# Designing a minibinder for a putative phage protein

The target is a putative phiE125 gp8 family phage protein from Rhodobacterales, possibly a single domain of it.

Target sequence: MPTRQTTPPAALPVTREELKAHLRITSTAEDDLLDGCLAAAIDEIDGTGLLGRAMISASYTLTRGPAAARDVELEIGPAQSLEAIAFVKADGSTVAGDIGDFALISDGERAFVRGDWPSGLGDRPDAISITYRAGFGDTAAAVPATLRHAVKLLAAHRFEVRDEVVIGTVATQIPLGVERLVNLNRVRVFG

The starting binder, 65 residues long: SPDYVIIDGHEVRFLPNEDDPTKVIVEIDGDESNMLDYKIEDIEDFLEDFPELRELYEKFLKENQ

Folding the sequences together gives this model.
Amino acid sequence: MPTRQTTPPAALPVTREELKAHLRITSTAEDDLLDGCLAAAIDEIDGTGLLGRAMISASYTLTRGPAAARDVELEIGPAQSLEAIAFVKADGSTVAGDIGDFALISDGERAFVRGDWPSGLGDRPDAISITYRAGFGDTAAAVPATLRHAVKLLAAHRFEVRDEVVIGTVATQIPLGVERLVNLNRVRVFG
Amino acid sequence: SPDYVIIDGHEVRFLPNEDDPTKVIVEIDGDESNMLDYKIEDIEDFLEDFPELRELYEKFLKENQ
Repeated sequence: MPTRQTTPPAALPVTREELKAHLRITSTAEDDLLDGCLAAAIDEIDGTGLLGRAMISASYTLTRGPAAARDVELEIGPAQSLEAIAFVKADGSTVAGDIGDFALISDGERAFVRGDWPSGLGDRPDAISITYRAGFGDTAAAVPATLRHAVKLLAAHRFEVRDEVVIGTVATQIPLGVERLVNLNRVRVFG
Repeated sequence: SPDYVIIDGHEVRFLPNEDDPTKVIVEIDGDESNMLDYKIEDIEDFLEDFPELRELYEKFLKENQ
């Protein structure tokens, strides 16, 4: 996937204390393990994971080769703002683009950066770099409740099966209910 | 009162699980591919995340006693 998270989100969509309440755990003995399970669940869903969208807003960088069309589609949304654009020229030098020459076009699901992309760029997969902010917002309250529930269910599942001997792939699978909750929030693709 | 509540823009309702009486079905948008299958003992966890569904669930229980 040519898009990478370049600055992590500043908050969690679900806190350790919310996960503990769900599991009815009152002690601190399992806090480190719970943090690990929560982090794993978030990584499986967030951004380039199962969801394909950012939950808590974070910075992402799309890299691609030279563009002929005016519109370059961003992969991870909901896109909020452009942060930087950079180019690699045919001689290998890097030049900062002026963000003011480009427009972010977003309908809340799909997003494009529109502009007159320079010619004479290097024939390389990172000739254009677009850094932008994406997510539903800066706090858990901005994240759809069904996604927050999916994260909680997955983290709880990983915690509950951690000590069991597993035959086959059952313990590594994402539960069907979690997958269904995540799919409610994915960008819809017709056809 | 309606038989559903809107959550994150989706119609949510409760249905009996006729194959397993220890479970309840959460149906989303009337779509079989979006149905969630909860053990009744676990439904409270769902209701804690979606308190606006609690009245709907209580109605469901009365109608399916």

The site is mostly helical. It includes target residues A21, H22, A145, T146, H149, K152, L153, G177, R180, L181, L184 and N185, with R24 and P144 in loops. All structures and outcomes here are computed, and none comes from an assay.

Every replacement is in the binder. Each design is built from, and compared with, the best one so far, called the parent.

## I28D and N34P

Are I28D and N34P expected to increase affinity for the target?

Prediction: No; a large decrease is expected.

In the parent, I28 on the third strand and N34 in a loop both rest against target L184. With the replacements, the model cannot place the binder reliably. Aspartate is a poor partner for leucine, and proline restricts the backbone, so either could be responsible.

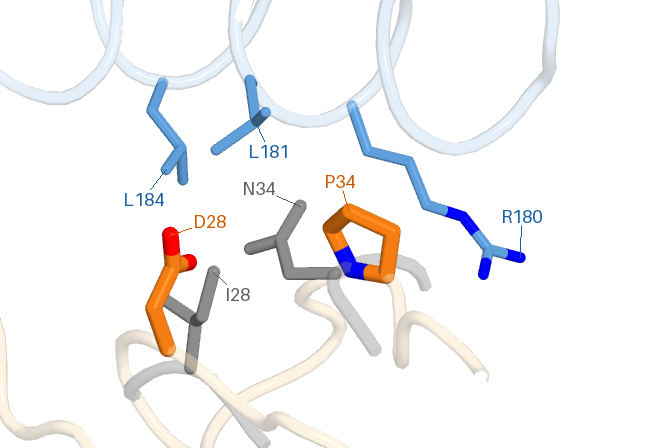
I28D and N34P, laid onto the parent's pose near target R180, L181 and L184, with old side chains gray, new ones orange and target residues blue. In every panel, a dashed line is a polar contact in that particular model; some don't hold up in repeat predictions, and the text doesn't count them.

## E44D and F46Y

Is there any binding benefit from E44D with F46Y?

Prediction: None. The pair is a liability.

Both lie in the binder's first helix. Position 44 makes no lasting contact with either acid, and Y46 leans on target H149 as F46 does. However, binder D49 stops packing against target K152. That loss may matter, but it cannot be traced to one replacement.

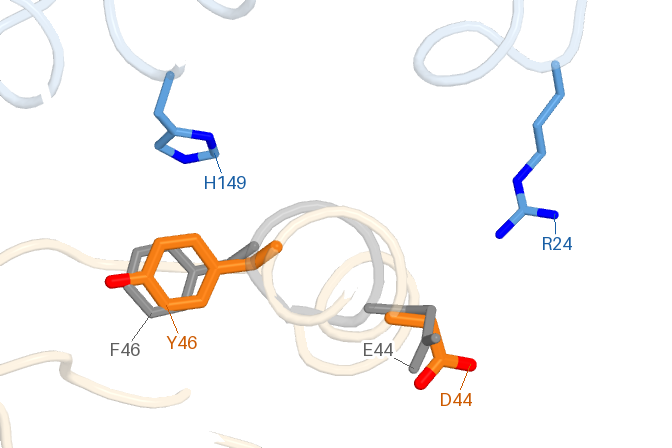
F46Y and E44D with target R24 and H149.

## M35L and D49E

Would I regret ordering M35L with D49E, as far as binding goes?

Prediction: Probably; modelled binding gets worse.

Binder M35, on the fourth strand, hydrogen-bonds to target R180 through its backbone. Helical D49 hydrogen-bonds to target H149 and forms a salt bridge with target K152. The new design has no dependable pose. Glutamate keeps the charge but may overreach those partners, though M35L could also contribute.

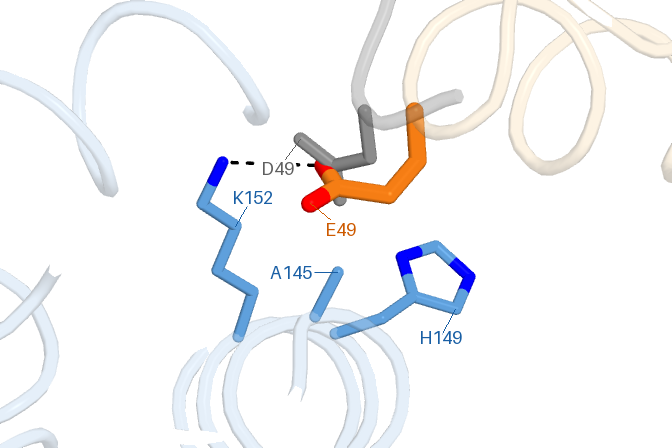
D49E with target A145, H149 and K152.

## Y38D

If we introduce Y38D, should we expect the binder to improve?

Prediction: No, expect a decline.

From the fourth strand, binder Y38 hydrogen-bonds to target H149. With aspartate there, the binding position becomes uncertain. Aspartate can accept hydrogen bonds, but it probably lacks the reach, and it offers no ring to cover nearby surface.

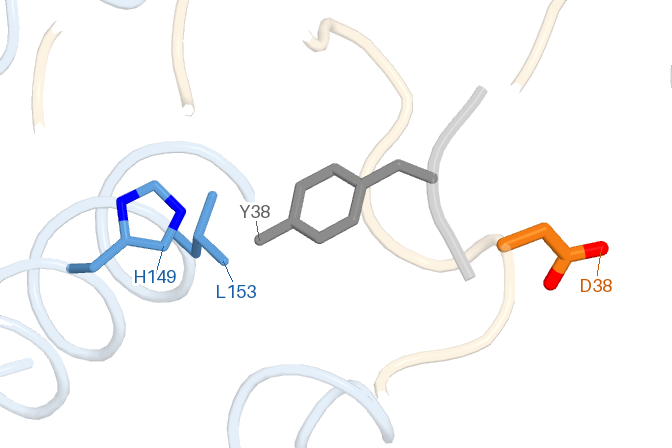
Y38D with target H149 and L153.

## L36E

Does L36E leave binding increased, decreased or unchanged?

Prediction: Decreased.

Binder L36, on the same strand, nestles against target G177, R180 and L181. Glutamate might seem a good match for the arginine, yet no convincing complex emerges. The likely reason is that this spot needs nonpolar packing, and burying a charge is costly.

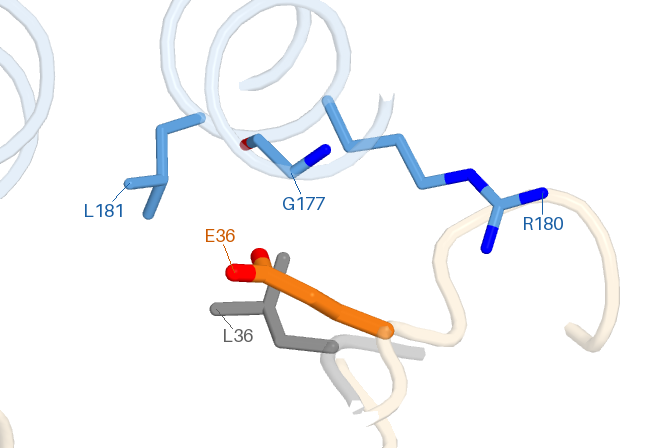
L36E with target G177, R180 and L181.

## D8E

True or false: compared with the parent, D8E changes binding very little?

Prediction: False; computed binding improves.

Binder D8 sits in a loop against target P144, A145 and T146. It hydrogen-bonds to the backbone of the last two and also to the threonine's side chain. E8 keeps these bonds while packing less on T146. No new contact explains the gain, although the longer side chain may reach the same partners more comfortably. D8E is carried forward.

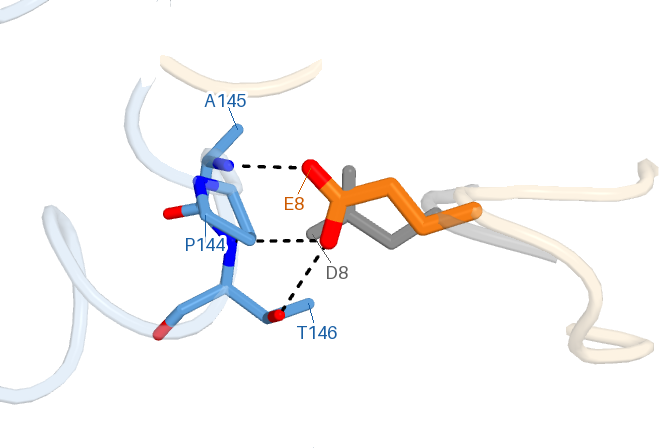
D8E with target P144, A145 and T146.

## L36R and E44Y

Should L36R with E44Y raise affinity for the target?

Prediction: No; a steep drop is expected.

The design gives up L36's packing on target G177, R180 and L181, while the replaced E44 only grazes target R24. No reliable pose remains. Both charges tried at position 36 accompany a decline, consistent with a nonpolar preference, but E44Y may share the blame here.

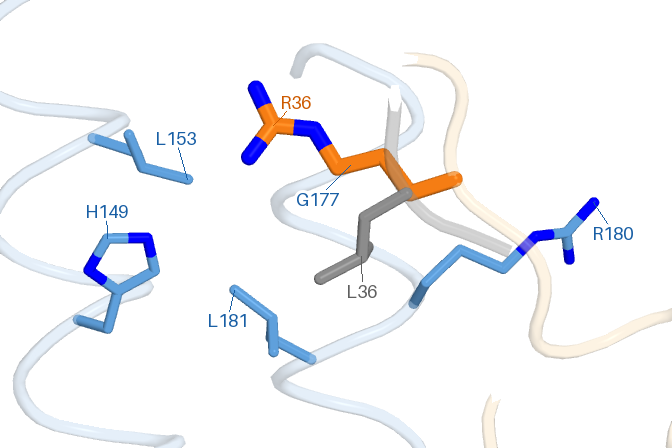
L36R with target H149, L153, G177, R180 and L181.

## S33D and D49Q

Does binding gain anything from S33D with D49Q?

Prediction: Nothing. The pair is a serious liability.

In the parent, loop residue S33 makes a backbone hydrogen bond to target R180, and D49 engages target H149 and K152. The new design does not settle into a trustworthy pose. Neutral glutamine cannot form the salt bridge to K152, a plausible cause, though this design alone cannot separate the replacements.

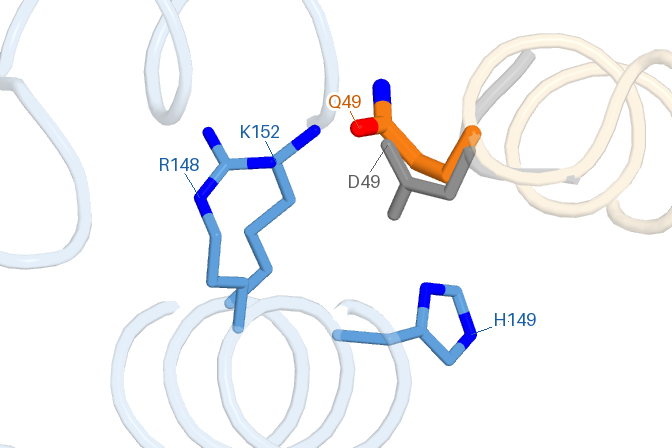
D49Q, laid onto the parent's pose near target R148, H149 and K152.

## E44H and D45I

Is E44H with D45I an order I would regret?

Prediction: No, it improves modelled binding.

These helix neighbors trade roles at target R24. Binder D45 forms a salt bridge with it and packs on target H22, whereas I45 keeps only the packing. Meanwhile H44 gains a hydrogen bond to R24, which E44 hardly reaches. The salt bridge thus appears dispensable, but neither replacement can claim the gain alone. Both join the parent.

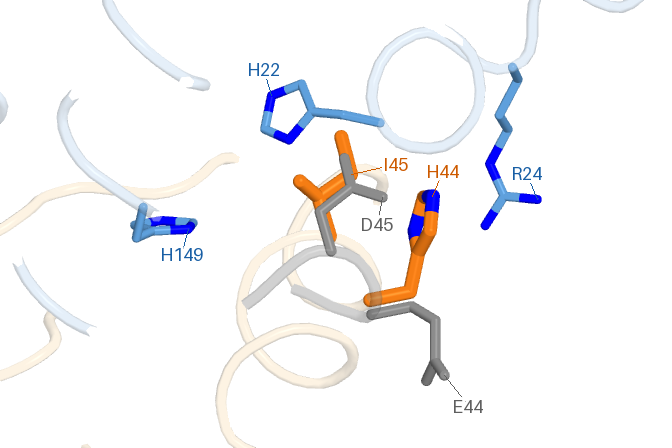
D45I and E44H with target H22, R24 and H149.

## E32V, I45L and F46E

If we introduce E32V, I45L and F46E, should the binder improve?

Prediction: No, expect a large decline.

In the parent, loop residue E32 brushes target R180, I45 lies against target H22, and F46 packs on target H149. With all three replaced, the pose is unresolved. F46E is the natural suspect because it swaps an aromatic contact for a charge, but it is not tested alone.

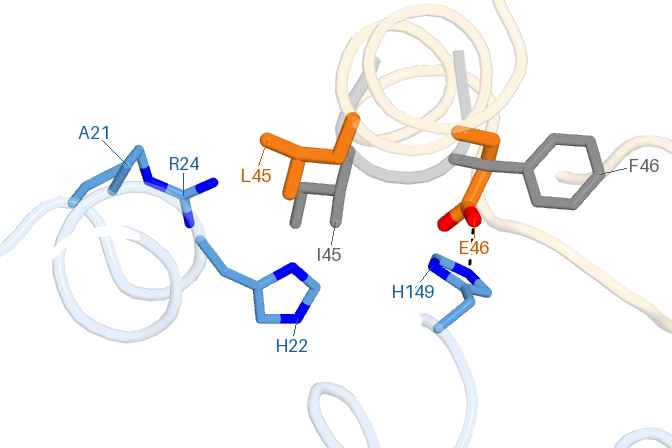
I45L and F46E with target A21, H22, R24 and H149.

## L15K, S33T and H44E

With L15K, S33T and H44E, is binding increased, decreased or unchanged?

Prediction: Essentially unchanged.

Position 15, on the second strand, has no steady contact before or after. T33 keeps the bond to target R180, as suits an interaction made by the backbone. Restoring E44 loses the hydrogen bond to target R24, so that bond may be worth little, unless the other replacements compensate. The parent stays.

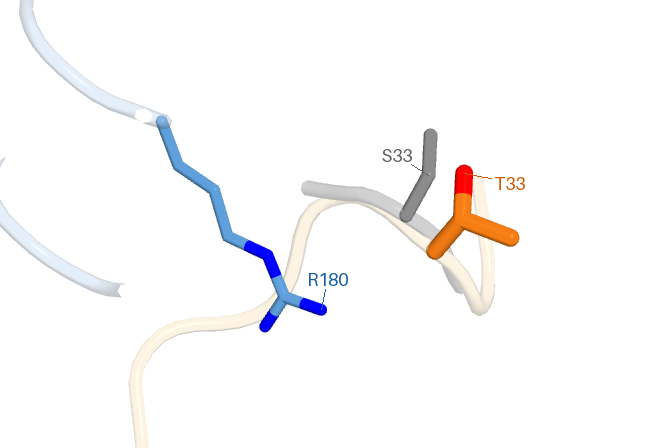
S33T with target R180.

## E8S

True or false: E8S makes little difference to binding?

Prediction: False; computed binding deteriorates sharply.

Binder E8 packs on target P144 and A145 and hydrogen-bonds to A145 and T146. With serine, the model loses confidence in the complex. Backbone NH groups at the start of a helix welcome a carboxylate, which both aspartate and glutamate supply. Serine is probably too short, and it lacks the charge.

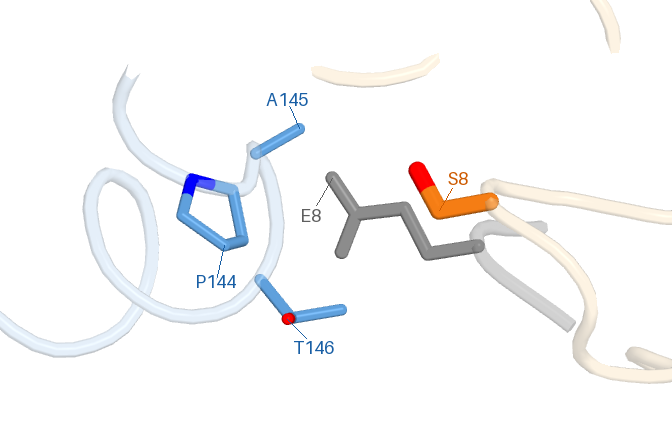
E8S with target P144, A145 and T146.

## S33D

Is S33D by itself expected to increase affinity?

Prediction: No; no real change is expected.

Binder D33 makes the same backbone hydrogen bond to target R180 as serine, and its charge adds no salt bridge. This points to D49Q as the likelier cause of the earlier pair's decline, although the parent has changed since then. S33D is not adopted here.

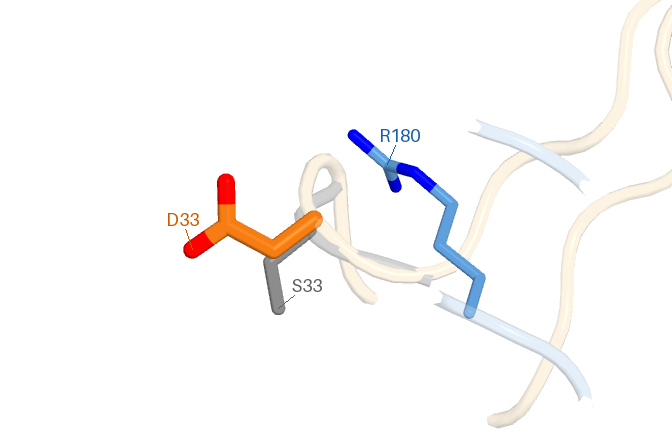
S33D with target R180.

## M35W and I45G

Is there a binding benefit from M35W with I45G?

Prediction: Yes, a predicted benefit.

Binder W35 preserves the backbone bond to target R180. G45 gives up isoleucine's packing on target H22 and only skims H22 and H149. These contacts do not explain the gain, but they suggest that position 45 needs no bulky side chain. Both replacements are kept.

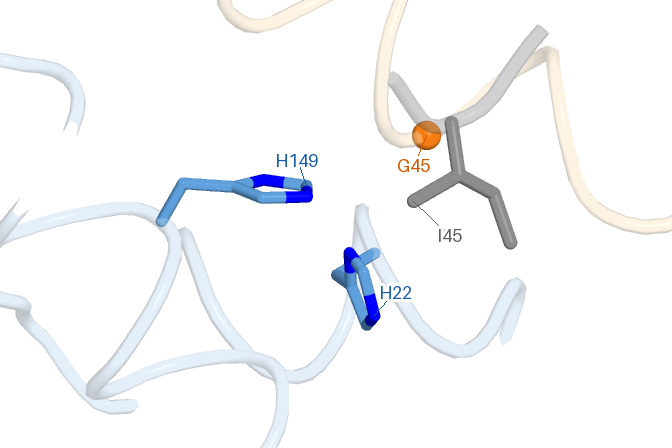
I45G with target H22 and H149.

## E27D, S33D and I43M

Would I regret ordering E27D, S33D and I43M together?

Prediction: No, modelled binding improves.

Binder positions 27, on the third strand, and 43, in the first helix, make no steady target contact before or after. D33 retains the backbone bond to target R180. The gain has no visible source at the interface and may be indirect. All three are carried forward.

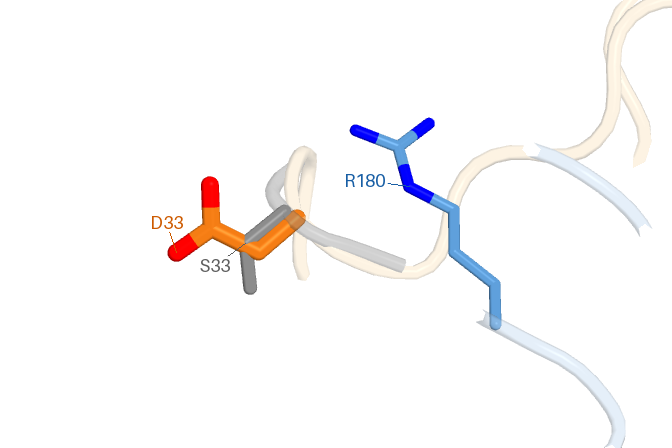
S33D with target R180.

## The resulting design

The best design overall carries D8E, E27D, S33D, M35W, I43M, E44H and I45G, the last at the original D45. Its predicted binding is far better than the starting binder's, and its interface is modelled with confidence.

Final sequence: SPDYVIIEGHEVRFLPNEDDPTKVIVDIDGDEDNWLDYKIEDMHGFLEDFPELRELYEKFLKENQ

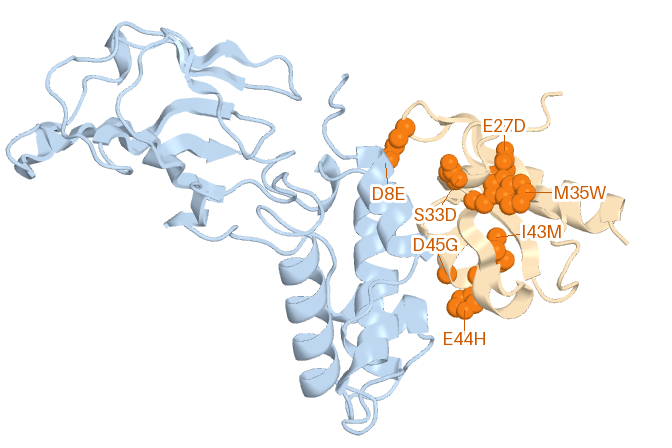
The whole final complex, with the target pale blue, the binder pale orange and side chains that differ from the start as orange spheres.

## What this target wants

The predictions favor a carboxylate at binder position 8, preferably glutamate, to meet target A145 and T146. Around target H149, they favor binder Y38, F46, F50 and D49, whose short acidic side chain also pairs with target K152. Nonpolar binder L36 covers target G177 and L181, while I28 covers L184. Among these, only positions 8, 36 and 38 are tested singly, and F50 is never varied.

Binder positions 33 and 35 hold target R180 through their backbones and accept more than one side chain. Positions 44 and 45, near target R24 and H22, also look adaptable.

The predictions argue against serine at binder position 8, a charge at 36 and aspartate at 38. Less certainly, because they come only in combinations, they also discourage I28D, N34P and replacements of F46 or D49.